The target was a HEPN domain-containing protein from Caulobacteraceae.

Target sequence: MTKIRYLGVTDPKAAFETLRPYHRALIALQTKCRPFGTDYLILAAAQKALETAAYHFTRDTAFYSGKPHG

Starting minibinder: MSPKERRAVIKKFKKEYRKLKKLADENRHFKSLAAGIARFLLEIVAADIDVLERRADSGENPELWEALRAFAAAGLRDARRWMLLN

Predicted starting complex, target first:
Amino acid sequence: MTKIRYLGVTDPKAAFETLRPYHRALIALQTKCRPFGTDYLILAAAQKALETAAYHFTRDTAFYSGKPHG
Amino acid sequence: MSPKERRAVIKKFKKEYRKLKKLADENRHFKSLAAGIARFLLEIVAADIDVLERRADSGENPELWEALRAFAAAGLRDARRWMLLN
Repeated sequence: MTKIRYLGVTDPKAAFETLRPYHRALIALQTKCRPFGTDYLILAAAQKALETAAYHFTRDTAFYSGKPHG
Repeated sequence: MSPKERRAVIKKFKKEYRKLKKLADENRHFKSLAAGIARFLLEIVAADIDVLERRADSGENPELWEALRAFAAAGLRDARRWMLLN
């Protein structure tokens, strides 16, 4: 489900900024997992999906690795 | 939290996840940003629940289990709130 159906989105950067705490939490939870264990990989996949969606809608390839936008 | 209690929490989370996912799918054609954000949060919650299940019977790292439980609960709460916005 990737988002073209958000035809009413007027500020994608503001919207994905509200998800920044979730991106941060996913990274923090991964630090508590066995490196590259199955749990780590499950959470890493969720992190990647969020990053990909943010890139798709904001056109910023590093949206969550930079300073907050908005 | 015992394994039995952990499995009860997971069952509760899955029930709420399915309810919210059904609602999100019924609104797939809906144009609101709020519905889209809710759908992404539910994808995160699904990953959280998957890990919680994998670790339900493990005594290792109870702090991780509790952190994931709190994170999943927050995701469900916020997904519901986003569903209520237009």

Every structure and outcome here comes from computational prediction, not from measurement.

The first step changed the binder's leucine 41 to serine and alanine 74 to tryptophan. Leu41 had rested against the target's Leu19 and Tyr22, and the backbone of Ala74 had hydrogen-bonded to that tyrosine. The variant was predicted to be a far worse binder than the reference (the best design so far, here the starting one). No reliable pose emerged. Lost hydrophobic contact, crowding by tryptophan or both could have been responsible.

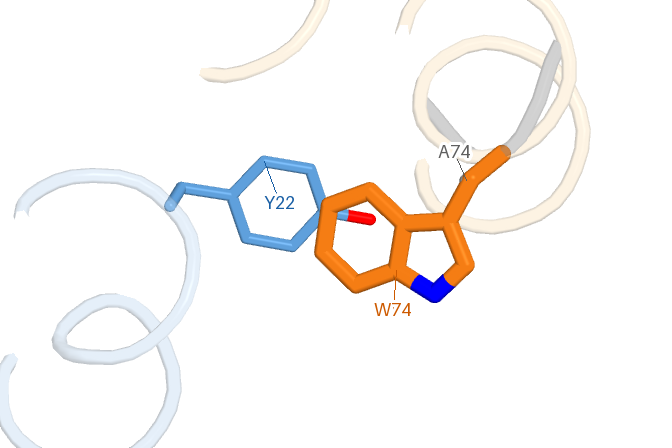
Alanine 74 to tryptophan, overlaid on the reference pose near target Tyr22, with the old side chain gray, the new one orange and the target blue. Here and below, any dashes link polar atoms that lie close in one sampled model; the description keeps to bonds found in a majority of the models.

Next came alanine 47 to isoleucine, at a binder position that only grazed the target's Ile42 and Ala46. For predicted binding, the edit was strongly detrimental. The binder could not be placed with confidence, perhaps because a branched side chain needed more room than this spot offered.

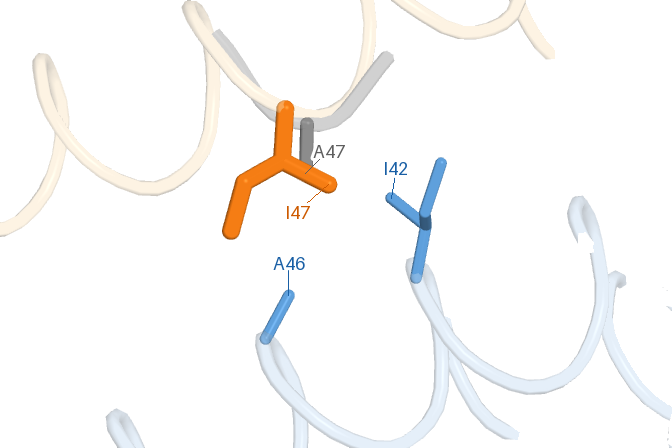
Alanine 47 to isoleucine, beside target Ile42 and Ala46.

Lysine 31 to valine was paired with phenylalanine 40 to tyrosine. The binder's Lys31 had brushed target Leu7 and Gly8, while its Phe40 lay against target Phe16, Ala53 and Phe57. The predicted effect was much weaker binding, with no dependable pose. Burying a hydroxyl among nonpolar groups can be costly, but the two edits were not separated.

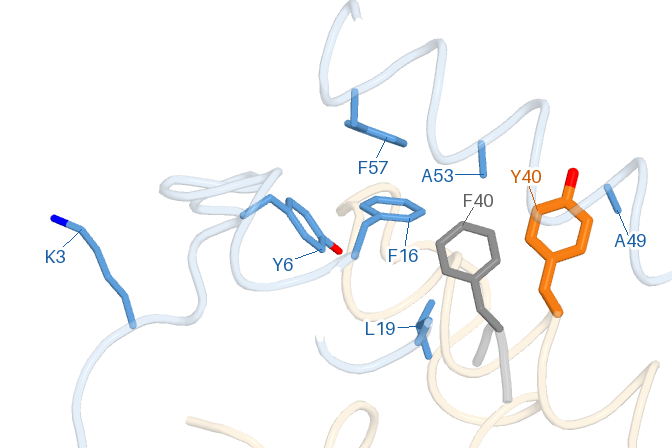
Phenylalanine 40 to tyrosine, with target Phe16, Ala53 and Phe57.

Arginine 54 to leucine replaced a binder residue that touched target Thr38 and formed a salt bridge with target Asp39. The variant was modelled as a worse binder than the reference. Its contacts were uncertain, but leucine cannot pair with a carboxylate, which plausibly explained the loss.

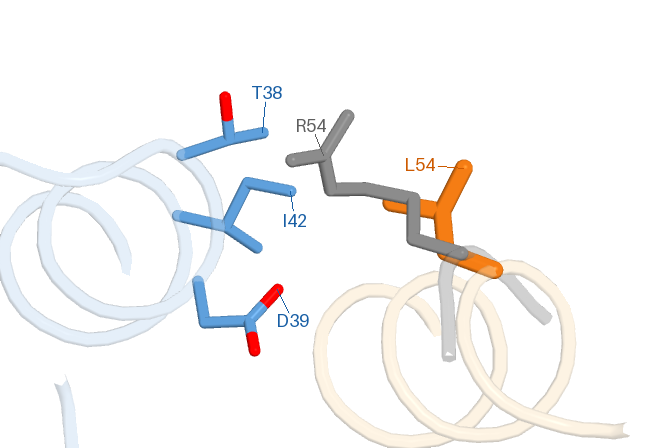
Arginine 54 to leucine, near target Thr38, Asp39 and Ile42.

In the binder's third helix, glycine 75 to tryptophan altered a point of light contact with target Tyr22. The edit was computed to be highly detrimental, leaving no trustworthy pose. Glycine lets a helix approach its partner closely, and a large ring probably prevented that.

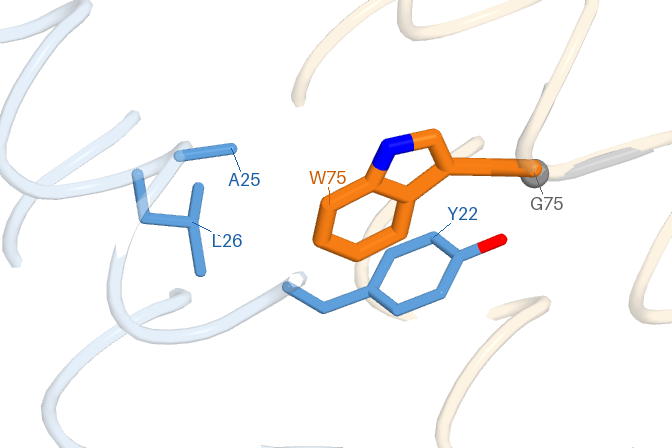
Glycine 75 to tryptophan, overlaid on the reference pose near target Tyr22, Ala25 and Leu26.

Another step combined lysine 31 to glutamine, beside target Leu7 and Gly8, with phenylalanine 40 to tryptophan, against target Phe16, Ala53 and Phe57. Binding was expected to become much weaker. The complex was poorly defined; the larger ring may have fitted badly, though the loop edit could also have contributed.

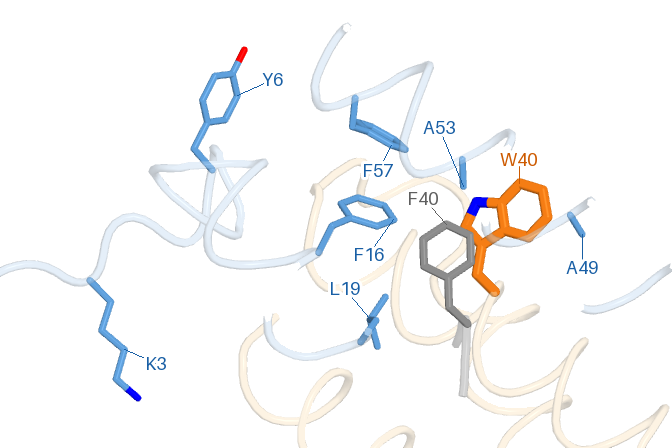
Phenylalanine 40 to tryptophan, with target Phe16, Ala53 and Phe57.

Leucine 33 to methionine changed a residue of the binder's second helix that sat against target Val9 and Ala15. This variant was predicted to bind far worse than the reference, and its placement was unclear. Both side chains are hydrophobic, so leucine's compact, branched shape probably mattered.

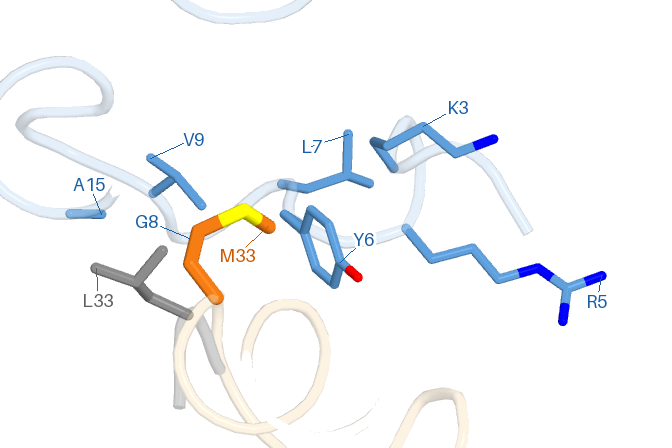
Leucine 33 to methionine, overlaid on the reference pose near target Val9 and Ala15.

Phenylalanine 30 to asparagine came together with aspartate 50 to arginine. The binder's Phe30 had no consistent target contact, while its Asp50 leaned on target Ile42. For predicted binding the pair was beneficial, and both edits entered the reference. Arg50 kept the contact with Ile42; elsewhere, binder Phe40 gained target Ala49 and binder Trp82 lost target Thr18. A positive charge may have suited the neighborhood of target Asp39, although Arg50 showed no salt bridge and neither edit could be credited alone.

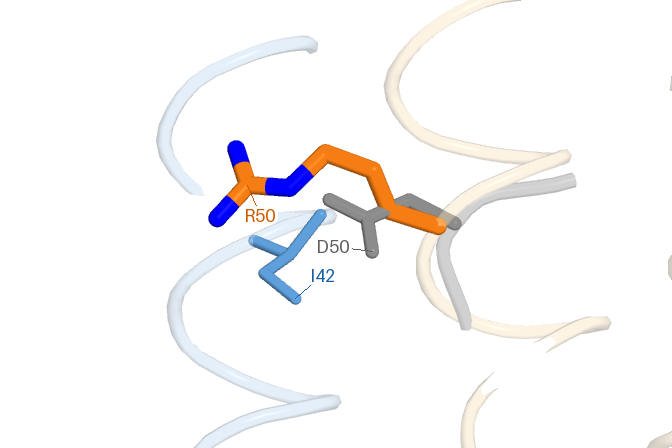
Aspartate 50 to arginine, beside target Ile42.

On this background, leucine 33 to methionine was combined with alanine 47 to glycine. The binder's Leu33 now touched target Val9, Pro12, Ala15 and Phe57, and its Ala47 skimmed target Ile42 and Ala46. The computed effect was far weaker binding, without a settled pose. Methionine had already been costly alone, and glycine may also have loosened the helix.

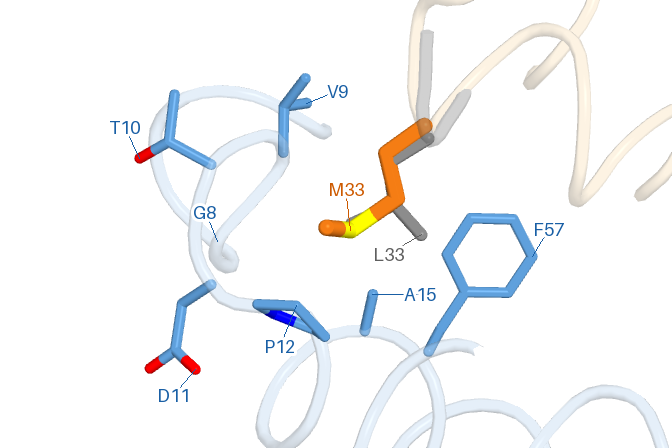
Leucine 33 to methionine, overlaid on the reference pose among target Val9, Pro12, Ala15 and Phe57.

Leucine 33 to tyrosine put a ring where leucine had met those same target residues. The variant was modelled as a much worse binder than the reference. No clear pose was obtained, but tyrosine was plausibly too bulky or too polar for this niche.

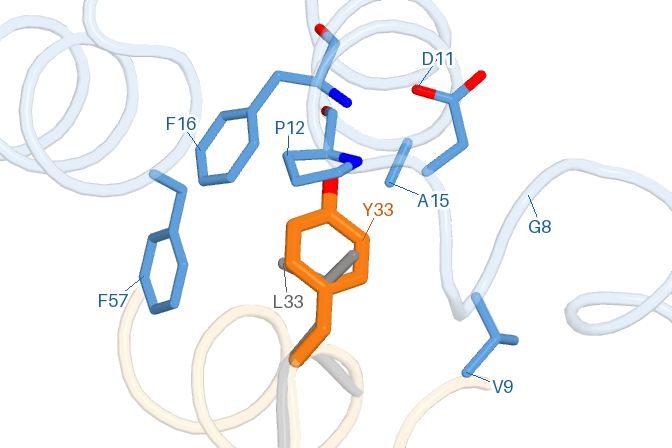
Leucine 33 to tyrosine, overlaid on the reference pose among target Val9, Pro12, Phe16 and Phe57.

Alanine 34 to isoleucine enlarged the neighboring binder residue, which had just reached target Val9. The edit was predicted to be severely detrimental. The new contacts could not be read, but the result suggested that a light contact need not mean spare room.

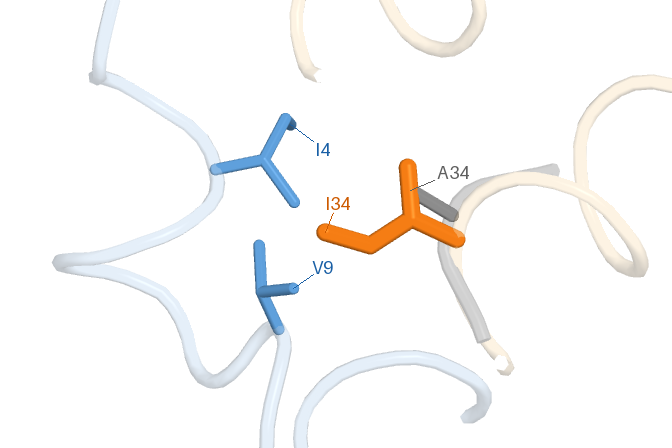
Alanine 34 to isoleucine, overlaid on the reference pose near target Ile4 and Val9.

The following step joined leucine 41 to alanine with arginine 50 to aspartate. The leucine had contacted target Leu19 and Tyr22, and the arginine target Ile42. Binding was expected to weaken greatly, and the pose was unresolved. Alanine probably left hydrophobic surface uncovered, while aspartate undid half of an earlier favorable pair; their shares were unknown.

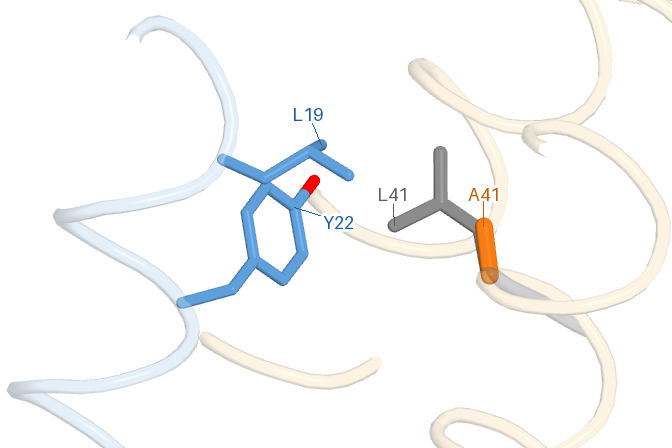
Leucine 41 to alanine, overlaid on the reference pose beside target Leu19 and Tyr22.

Phenylalanine 71 to methionine removed a binder ring nestled among target Tyr22, Ala25, Leu26 and Leu29. The variant was computed to be a far worse binder than the reference. It had no convincing pose, and a thin, flexible chain presumably could not cover this patch as the ring had.

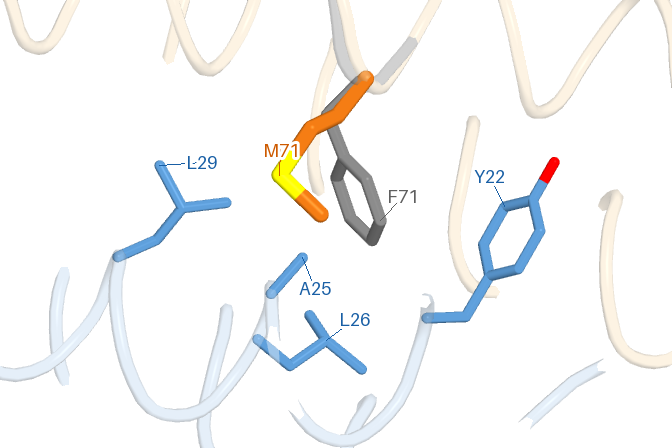
Phenylalanine 71 to methionine, overlaid on the reference pose among target Tyr22, Ala25, Leu26 and Leu29.

In the binder's tail, leucine 84 to glycine removed a side chain that scarcely reached target Met1. The edit was beneficial for predicted binding and was carried forward. Gly84 lay lightly against target Arg5 and Tyr6. Binder Leu23 now met target Thr2, and binder Asn27 hydrogen-bonded to that threonine's backbone and touched target Ile4, while binder Phe40 lost target Ala53. A smaller, more flexible tail residue may have let the target's N-terminal segment settle against the binder.

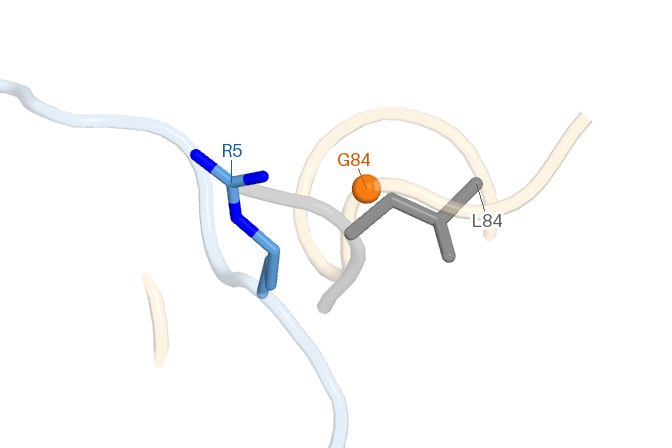
Leucine 84 to glycine, near target Arg5.

Phenylalanine 40 to tryptophan was then made alone, with the old ring now resting on target Ala49 and Leu50. The predicted effect was weaker binding. Trp40 kept both contacts and added target Leu19, and binder Met83 gained a backbone hydrogen bond with target Arg5. However, binder Asn27 lost its bond to target Thr2, and binder Leu64 left target Cys33. The larger ring may have shifted the fit elsewhere.

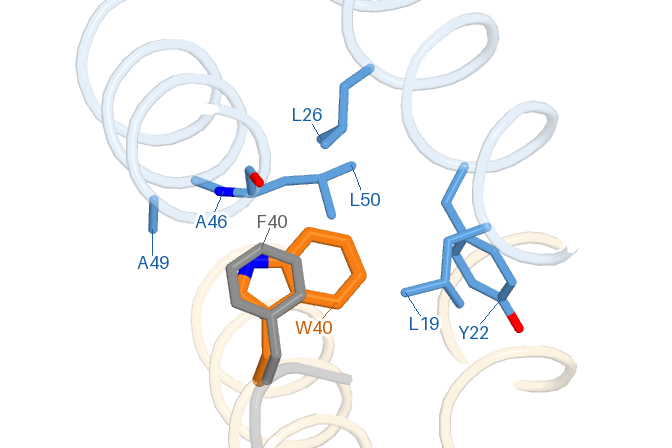
Phenylalanine 40 to tryptophan, with target Leu19, Ala49 and Leu50.

Glutamate 43 to lysine reversed the charge of a binder residue in marginal contact with target Ala49. The variant was predicted to be about as good a binder as the reference and was not kept. Lys43 found no lasting partner on the target, suggesting that the sign of the charge mattered little.

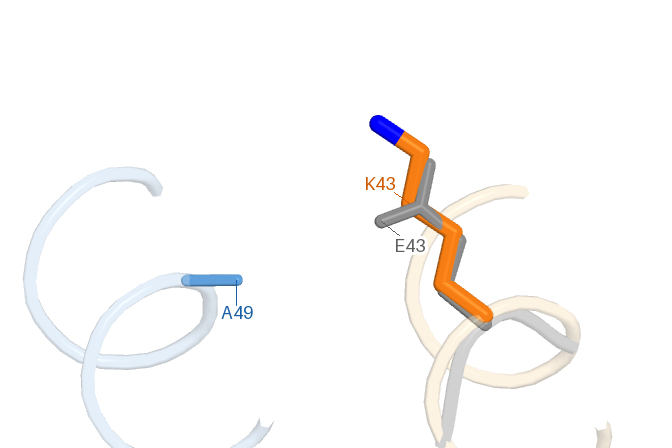
Glutamate 43 to lysine, near target Ala49.

Glutamate 43 to isoleucine made the same position, bordering target Ala49, nonpolar. For modelled binding this was beneficial, and it joined the reference. Ile43 made no consistent target contact, while binder Phe40 traded target Leu50 for Ala53. These contacts did not explain the gain.

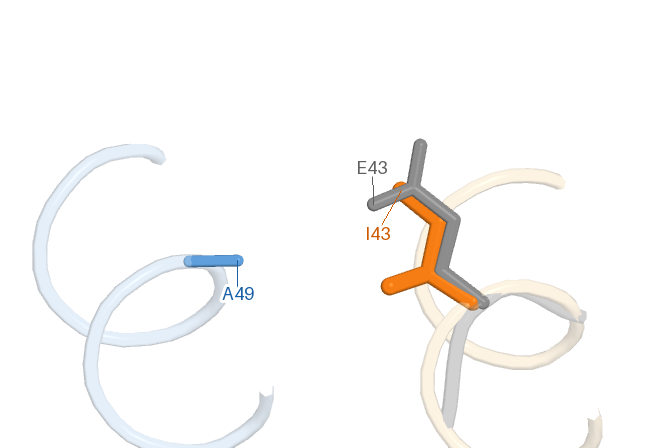
Glutamate 43 to isoleucine, near target Ala49.

Phenylalanine 40 to threonine shrank a binder residue that by now rested on target Ala53. Binding was expected to become stronger, and the edit was kept. Thr40 touched target Leu50 and Ala53. The binder's Leu23, Leu33 and Ile43 gained target Ile4, Phe16 and Ala49, respectively, while its Asn27 lost target Ile4. The smaller side chain probably let the second helix seat more closely, consistent with the poor showing of bulkier residues here.

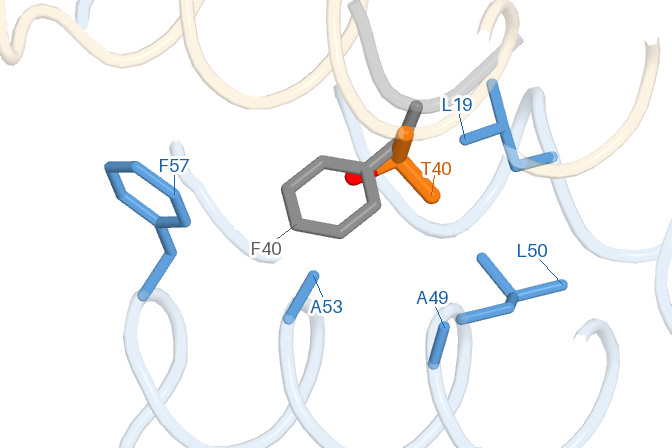
Phenylalanine 40 to threonine, with target Ala49, Leu50 and Ala53.

Alanine 34 to leucine was tried with alanine 35 to isoleucine. Both binder alanines lay against target Tyr6, and Ala34 also met target Leu7. The variant was predicted to be a far worse binder than the reference, with no reliable pose. Added bulk may have displaced the target's loop, in keeping with the earlier isoleucine at position 34, though neither edit was isolated.

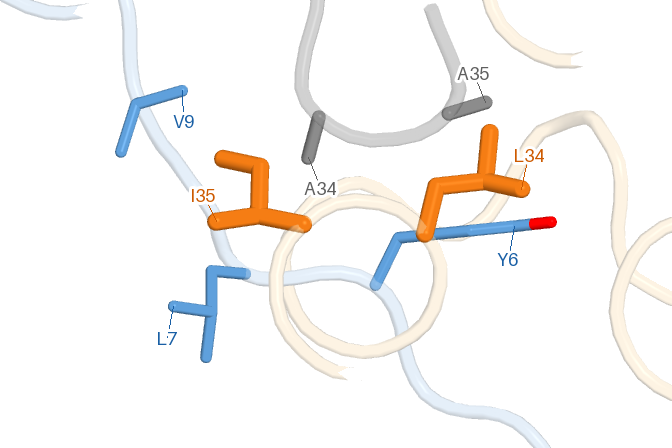
Alanine 34 to leucine and alanine 35 to isoleucine, overlaid on the reference pose near target Tyr6, Leu7 and Val9.

The best design, predicted to bind far better than the start, carried Asn30, Thr40, Ile43, Arg50 and Gly84, and its interface was modelled with confidence.

Its sequence was: MSPKERRAVIKKFKKEYRKLKKLADENRHNKSLAAGIARTLLIIVAADIRVLERRADSGENPELWEALRAFAAAGLRDARRWMGLN

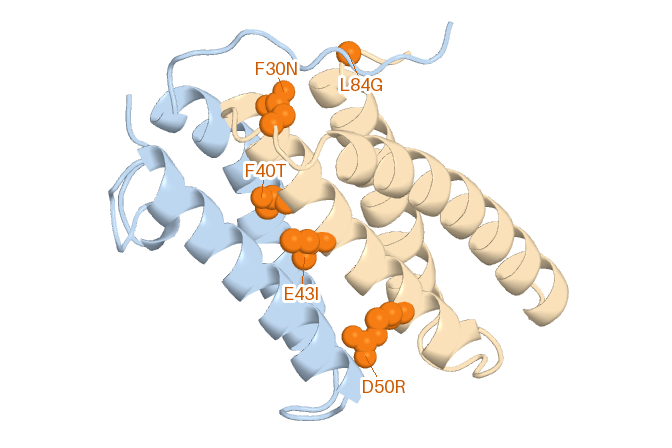
The whole final complex, with the target pale blue, the binder pale orange and side chains that differ from the start as orange spheres.

Overall, the predictions favored a closely fitted hydrophobic face on the binder: Leu33 against target Val9, Pro12, Ala15, Phe16 and Phe57; Ile37, Leu41 and Ile44 along the target helix bearing Leu19, Tyr22 and Leu26; and the Phe71 ring over target Tyr22, Ala25, Leu26 and Leu29. Polar contacts completed the interface, with binder Arg54 and Arg55 pairing with target Asp39, binder Asp78 hydrogen-bonding to target Tyr22, and the backbone of binder residues 82 to 84 bonding to that of target Arg5 and Leu7.

The predictions also favored small binder residues at 34, 40, 47 and 75, glycine at 84, and isoleucine over either charge at 43. The edits to avoid were adding bulk at those close approaches, reshaping Leu33 or Phe71 even with another hydrophobic residue, and giving up the positive charge of Arg54.